Changes to a minibinder against an archaeal HTH hxlR-type protein

The target was an HTH hxlR-type domain-containing protein from Archaea, or possibly one domain of it.

Target sequence: MFMGMGDGKRGFELLNMILSEGSLEILEVAKDGEPKHFTDFRELVNSRTGKVFSPNTISTRLKELVDAGALERIIAKTKREREVVGYKITPAGLRALEISYRYEEELQTALETER

Starting binder: QEITVEELLRQMQQNNPRRRRRFLRILRRYLGRRGRRRRATIETVTLTDDDIDDLFDQLANDDDDQ

Predicted structure:
Amino acid sequence: MFMGMGDGKRGFELLNMILSEGSLEILEVAKDGEPKHFTDFRELVNSRTGKVFSPNTISTRLKELVDAGALERIIAKTKREREVVGYKITPAGLRALEISYRYEEELQTALETER
Amino acid sequence: QEITVEELLRQMQQNNPRRRRRFLRILRRYLGRRGRRRRATIETVTLTDDDIDDLFDQLANDDDDQ
């Protein structure tokens, strides 16, 4: 049952989390299903500012995505063969990314048509 | 690739003294456990990608207090 996460909540908490700067960029890096580590997100660029996301922003978004169930924390080997905690996208995270693409497409269509 | 602690702090834009002190405490503990603690100023210590991965995992776990 995918619906249990939102019980008792009101408003746009999940949408706000997914649309927070860095969330979708992180999910896009993770979408191939392979475990990723913090430094795999290090050079992601904020398209609104043109600057790389700060490490604090990336860390916060990763924690939020894990808490929401879009990523899972796992121990995985780095490129240097060290076992370090990493992040793997879940089926829920993949679905959230797909929904977000559709959301953008639907908004773009609506705004162009309603002009 | 490697960066100094000083460069990492600058990239973090950590202006809150309390949060900066907390981060440095975590960092000192991390370096000490791996036998990499030096007498010199911590800001000049260099960190590898593996160090960065470990540190930010520890930082994320340390934020679970409510």

All structures and outcomes here were computed by a predictive model, and none was confirmed by experiment.

1. F56S/D64N ranked lower than the starting design, which remained the incumbent. F56, on binder helix 3, had rested against target F38, P55 and S59, while loop residue D64 had no steady partner. The variant could not be placed reliably on the target. Loss of the aromatic ring was the likelier cause, though the changes were not separated.

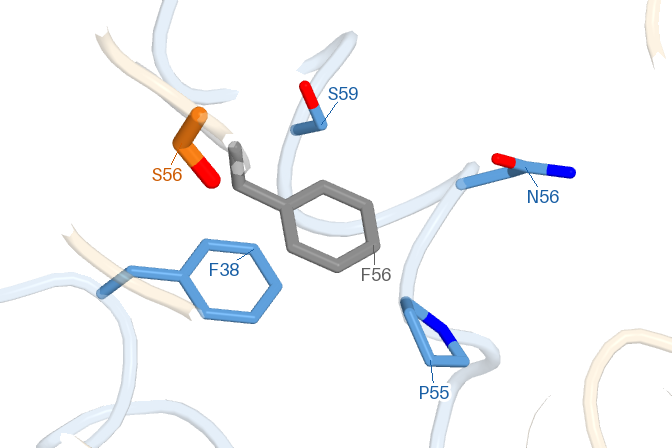
F56S overlaid on the earlier pose, with the old side chain gray, the new one orange, and target F38, P55, N56 and S59 blue. The close-ups each come from a single predicted structure, whose polar contacts are dashed; the text follows the consensus of the predictions, so the two can differ.

2. I52Q scored above the incumbent and replaced it. On helix 3, glutamine lay against target F38 and T39 as isoleucine had. Binder D51 gained a salt bridge to target R82 and binder D53 reached target V84, while binder N61 lost its hydrogen bond to target R73. The benefit may have come from these neighboring adjustments.

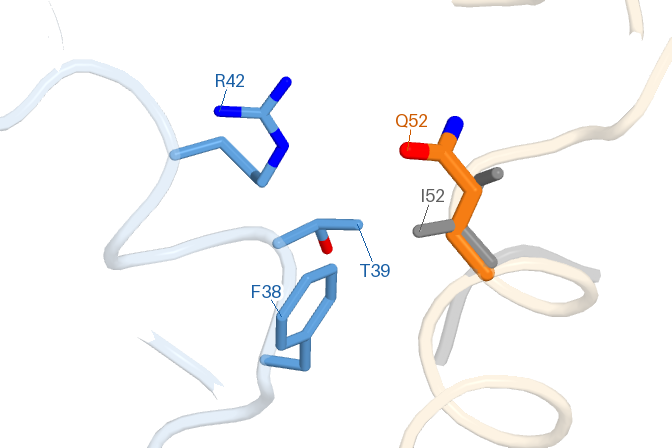
I52Q with target F38, T39 and R42.

3. The predicted effect of R19K/D57A was positive, and both changes were kept. Neither residue at position 19, on helix 2, touched the target steadily. On helix 3, A57 exchanged the aspartate's salt bridge with target R73 for a backbone hydrogen bond and stayed against target V85. Binder Q52 and D53 lost contact with target F38 and V84, respectively. These contacts did not explain the gain.

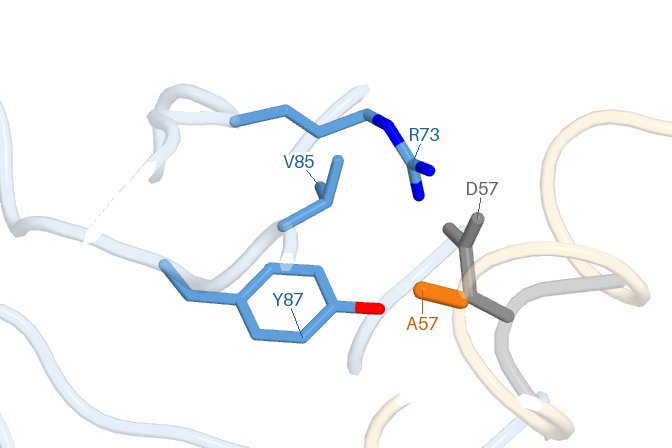
D57A with target R73, V85 and Y87.

4. Q11Y/A57Y ranked far worse and was dropped. Q11, on binder helix 1, had hydrogen-bonded to target R42 and touched P55, and binder A57 had sat against target R73 and V85. No dependable binding arrangement emerged. Either tyrosine may have been too bulky for its site.

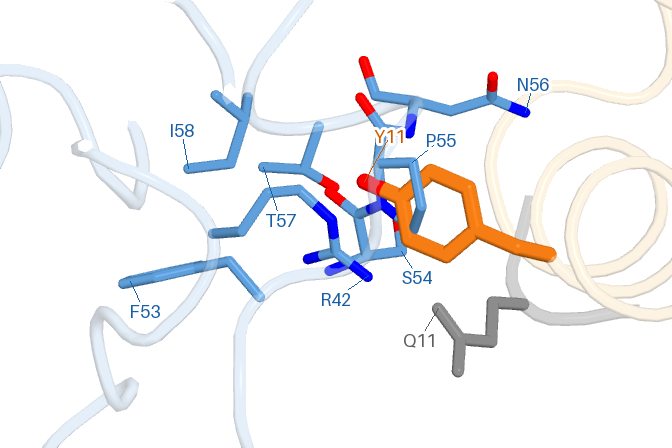
Q11Y overlaid on the earlier pose, near target R42, S54, P55 and N56.

5. I26L scored about level with the incumbent, which stayed. Neither side chain at this helix 2 position held a target contact, consistent with a neutral swap. The backbone hydrogen bond between binder A57 and target R73 disappeared at no evident cost.

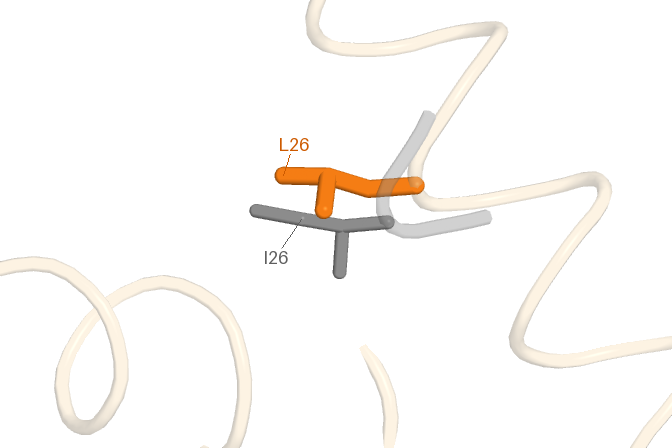
I26L, with no target residue near enough to draw.

6. D53L was far inferior by the score and was discarded. On helix 3, D53 had nestled against target H37 and T39, hydrogen-bonding to T39 and to the backbone of F38 and T39. With leucine, the binder had no reliable placement, plausibly because a hydrocarbon side chain cannot make any of those bonds.

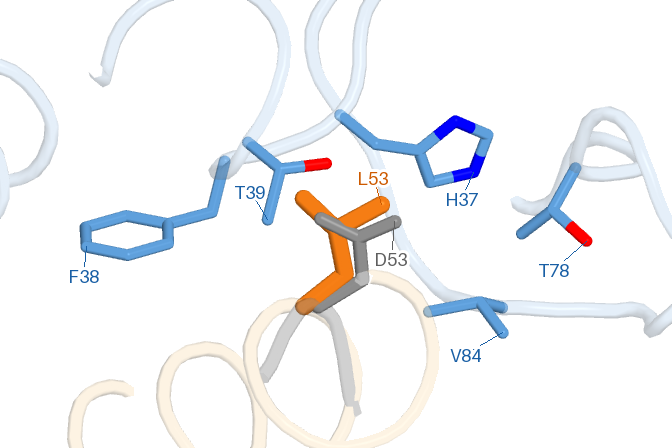
D53L overlaid on the earlier pose, near target H37, F38 and T39.

7. D50N/F56V scored far below the incumbent. Binder D50 had hydrogen-bonded to target T78 and lain against R80 and R82, while binder F56 had covered target F38, P55 and S59. The variant's position on the target was uncertain. Helix 3 had lost both a negative charge beside two arginines and a broad aromatic surface, and either could have mattered.

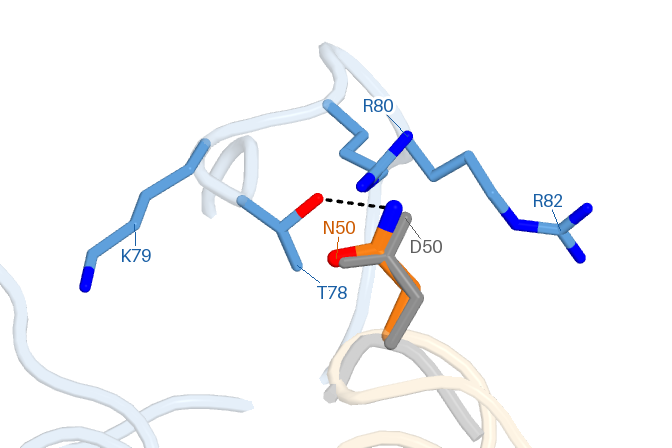
D50N with target T78, K79, R80 and R82.

8. For D50L/D51Y, the predicted effect was strongly negative, and neither change was kept. Binder D50 had engaged target T78, R80 and R82, and binder D51 had formed a salt bridge with that same R82. The model found no convincing complex, suggesting that this basic patch needed at least one of the two acids.

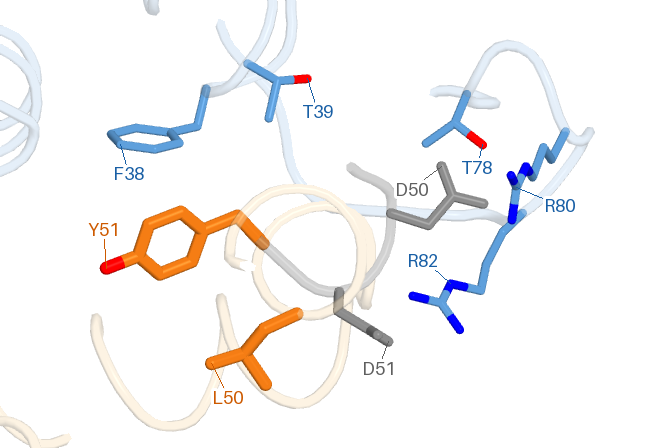
D50L/D51Y overlaid on the earlier pose, near target T78, R80 and R82.

9. D53S ranked far lower, so the incumbent stood. The aspartate's hydrogen bonds to target F38 and T39 gave way to an uncertain interface. Polarity alone was apparently insufficient: serine can hydrogen-bond, but it is shorter, uncharged and offers only one side-chain oxygen.

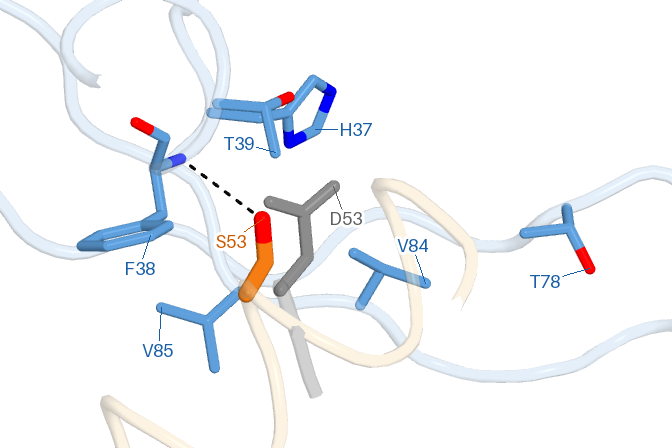
D53S with target H37, F38, T39 and V84.

10. D49L/Q52R ranked far worse and was set aside. Both original helix 3 residues had touched target T39, and the variant could not be positioned with confidence. Removing an acid and adding a base near target R42 may have been electrostatically unfavorable, but neither change was tested alone.

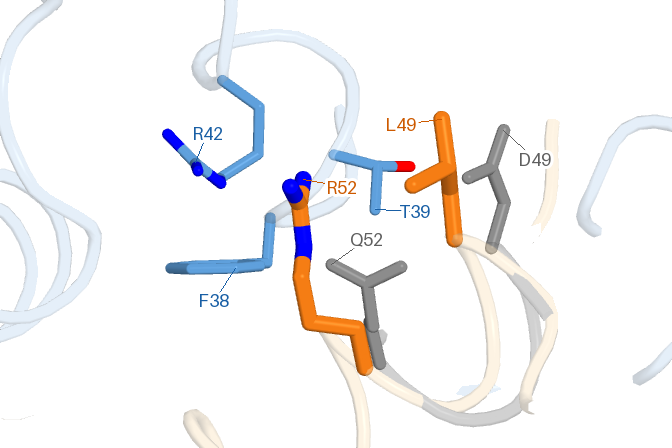
D49L/Q52R overlaid on the earlier pose, near target F38, T39 and R42.

11. Q14F/D50E was superior by the score and became the incumbent. In a binder loop, F14 only grazed target N56, as glutamine had. Binder E50 retained the hydrogen bond to target T78 and the contacts with T78, R80 and R82. Binder M12 lost its backbone hydrogen bond to target N56, and binder R34 and D54 lost packing against target R82 and V84, respectively. The contacts offered no clear reason for the improvement.

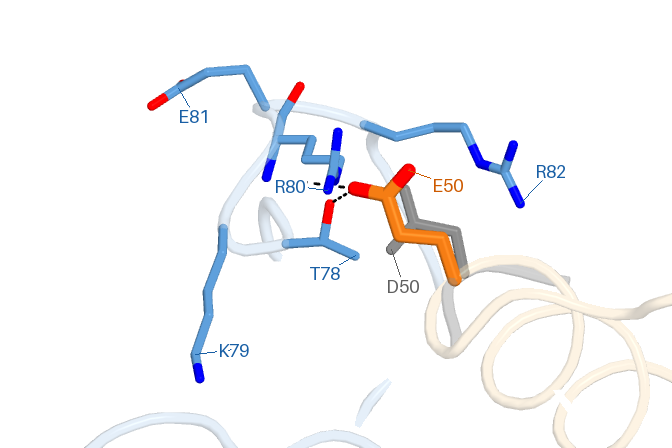
D50E with target T78, R80 and R82.

12. M12Q/D53W scored far below the incumbent and was dropped. The binder adopted a different pose. On helix 1, methionine's packing against target P55 and N56 became a glutamine hydrogen bond to N56. Binder W53 lay against target F38, R42, P55 and I58 without the aspartate's hydrogen bonds. The large ring probably could not fit the original polar site, although M12Q may also have contributed.

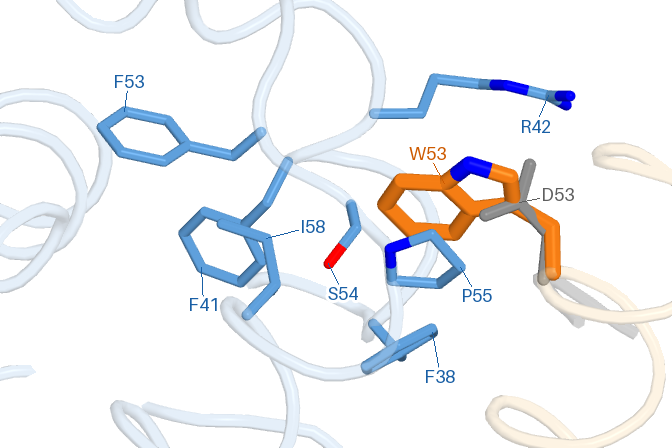
D53W with the old binder overlaid on the new pose, near target F38, R42, P55 and I58.

13. L59F ranked higher and was carried forward. On helix 3, leucine had only brushed target S59, whereas phenylalanine settled against it. Binder K19, introduced in variant 3, now hydrogen-bonded to target N56 and T60. The larger ring may have filled a gap and helped seat helix 2.

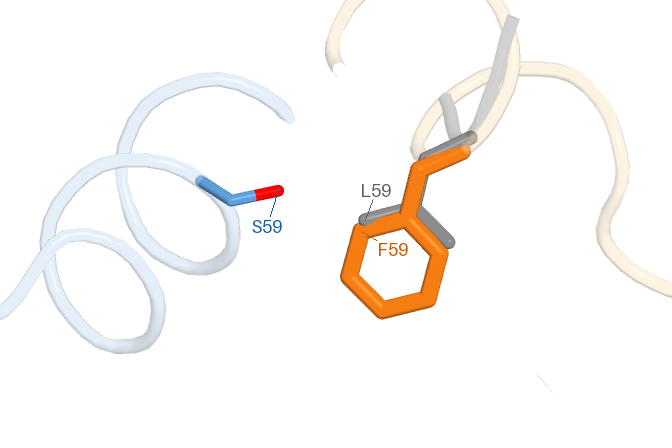
L59F with target S59.

14. Q1R left the ranking essentially unchanged and was not adopted. The binder's first residue, previously without a steady partner, formed a salt bridge with target E43. An ion pair at a presumably mobile, exposed chain end may have been worth little.

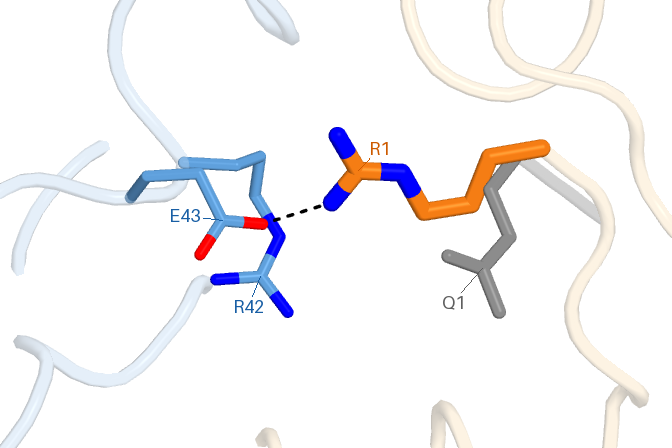
Q1R with target R42 and E43.

15. E50R/D53E had a strongly negative predicted effect and was discarded. In the incumbent, E50 had by now formed a salt bridge with target R82. Arginine put a like charge there and lost the contacts with target T78 and R80. Binder E53 still touched target H37 and hydrogen-bonded to T39, but lost the backbone bonds to F38 and T39, perhaps through its extra length. Binder Y30 also lost a hydrogen bond to target R82, and binder Q52 left target T39. Either change could have driven the decline.

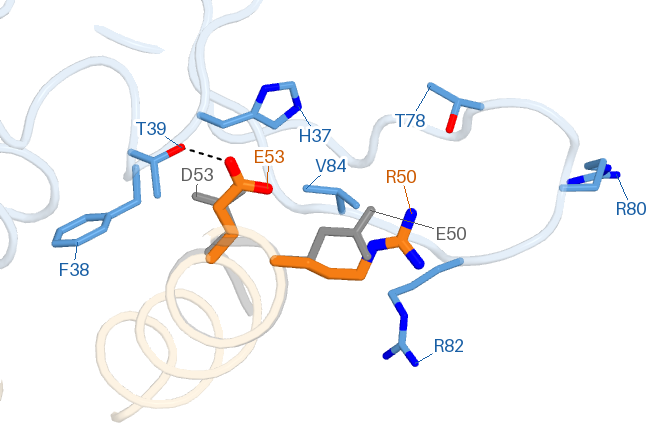
E50R/D53E with target H37, F38, T39, T78, R80 and R82.

16. E50D ranked about the same, so E50 stayed. The shorter acid kept the hydrogen bond to target T78 and the packing against T78, R80 and R82, but lacked the salt bridge. Either acid therefore seemed adequate. This hinted that Q14F had contributed in variant 11, although the background had since changed.

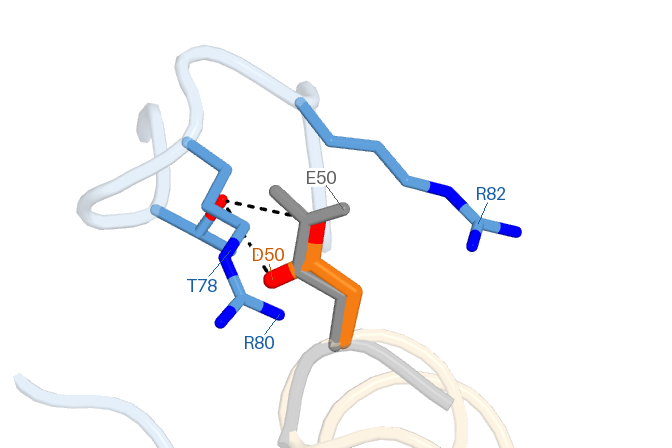
E50D with target T78, R80 and R82.

17. The predicted effect of R34L was neutral, and the incumbent was retained. R34, on binder helix 2, had placed a positive charge near target R82, while leucine made no lasting contact. Any repulsion between the arginines was apparently minor.

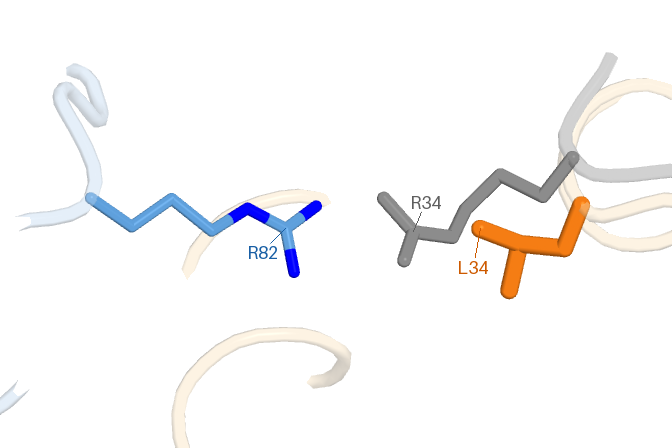
R34L with target R82.

The best design was variant 13, which carried Q14F/R19K/D50E/I52Q/D57A/L59F. It ranked far better than the start and had a confidently predicted interface.

Final binder: QEITVEELLRQMQFNNPRKRRRFLRILRRYLGRRGRRRRATIETVTLTDEDQDDLFAQFANDDDDQ

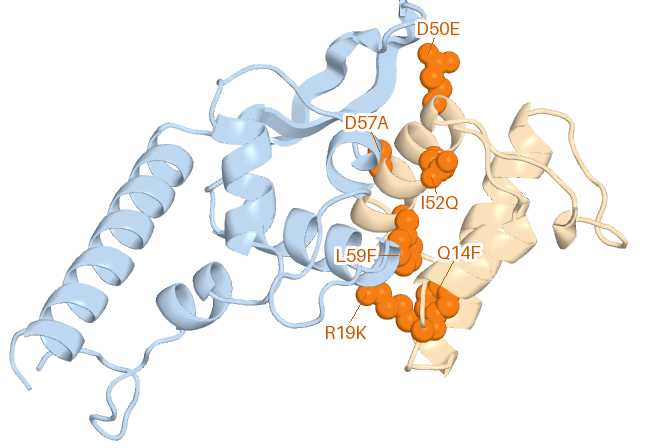
The final complex, with the target pale blue, the binder pale orange and side chains that differ from the start as orange spheres.

The predictions favored an interface carried by binder helix 3, with aspartate at position 53 bonding to target T39 and the F38 and T39 backbone. Leucine and serine there each ranked far lower, as did tryptophan and glutamate in paired changes. They also favored either acid at binder position 50, facing target T78, R80 and R82, with further acids nearby. Phenylalanine suited binder position 56, over target F38, P55 and S59, although it was only replaced in paired changes, and it improved on leucine at position 59. Glutamine was preferred to isoleucine at binder position 52, and alanine sufficed at 57. Outside that helix, binder Q11, M12, F14 and K19 supplied contacts around target P55, N56 and T60.

The predictions argued against replacing binder D53 and, on the weaker evidence of paired changes, against shrinking F56, removing acids or adding positive charge across positions 49 to 52, and placing tyrosines at both 11 and 57.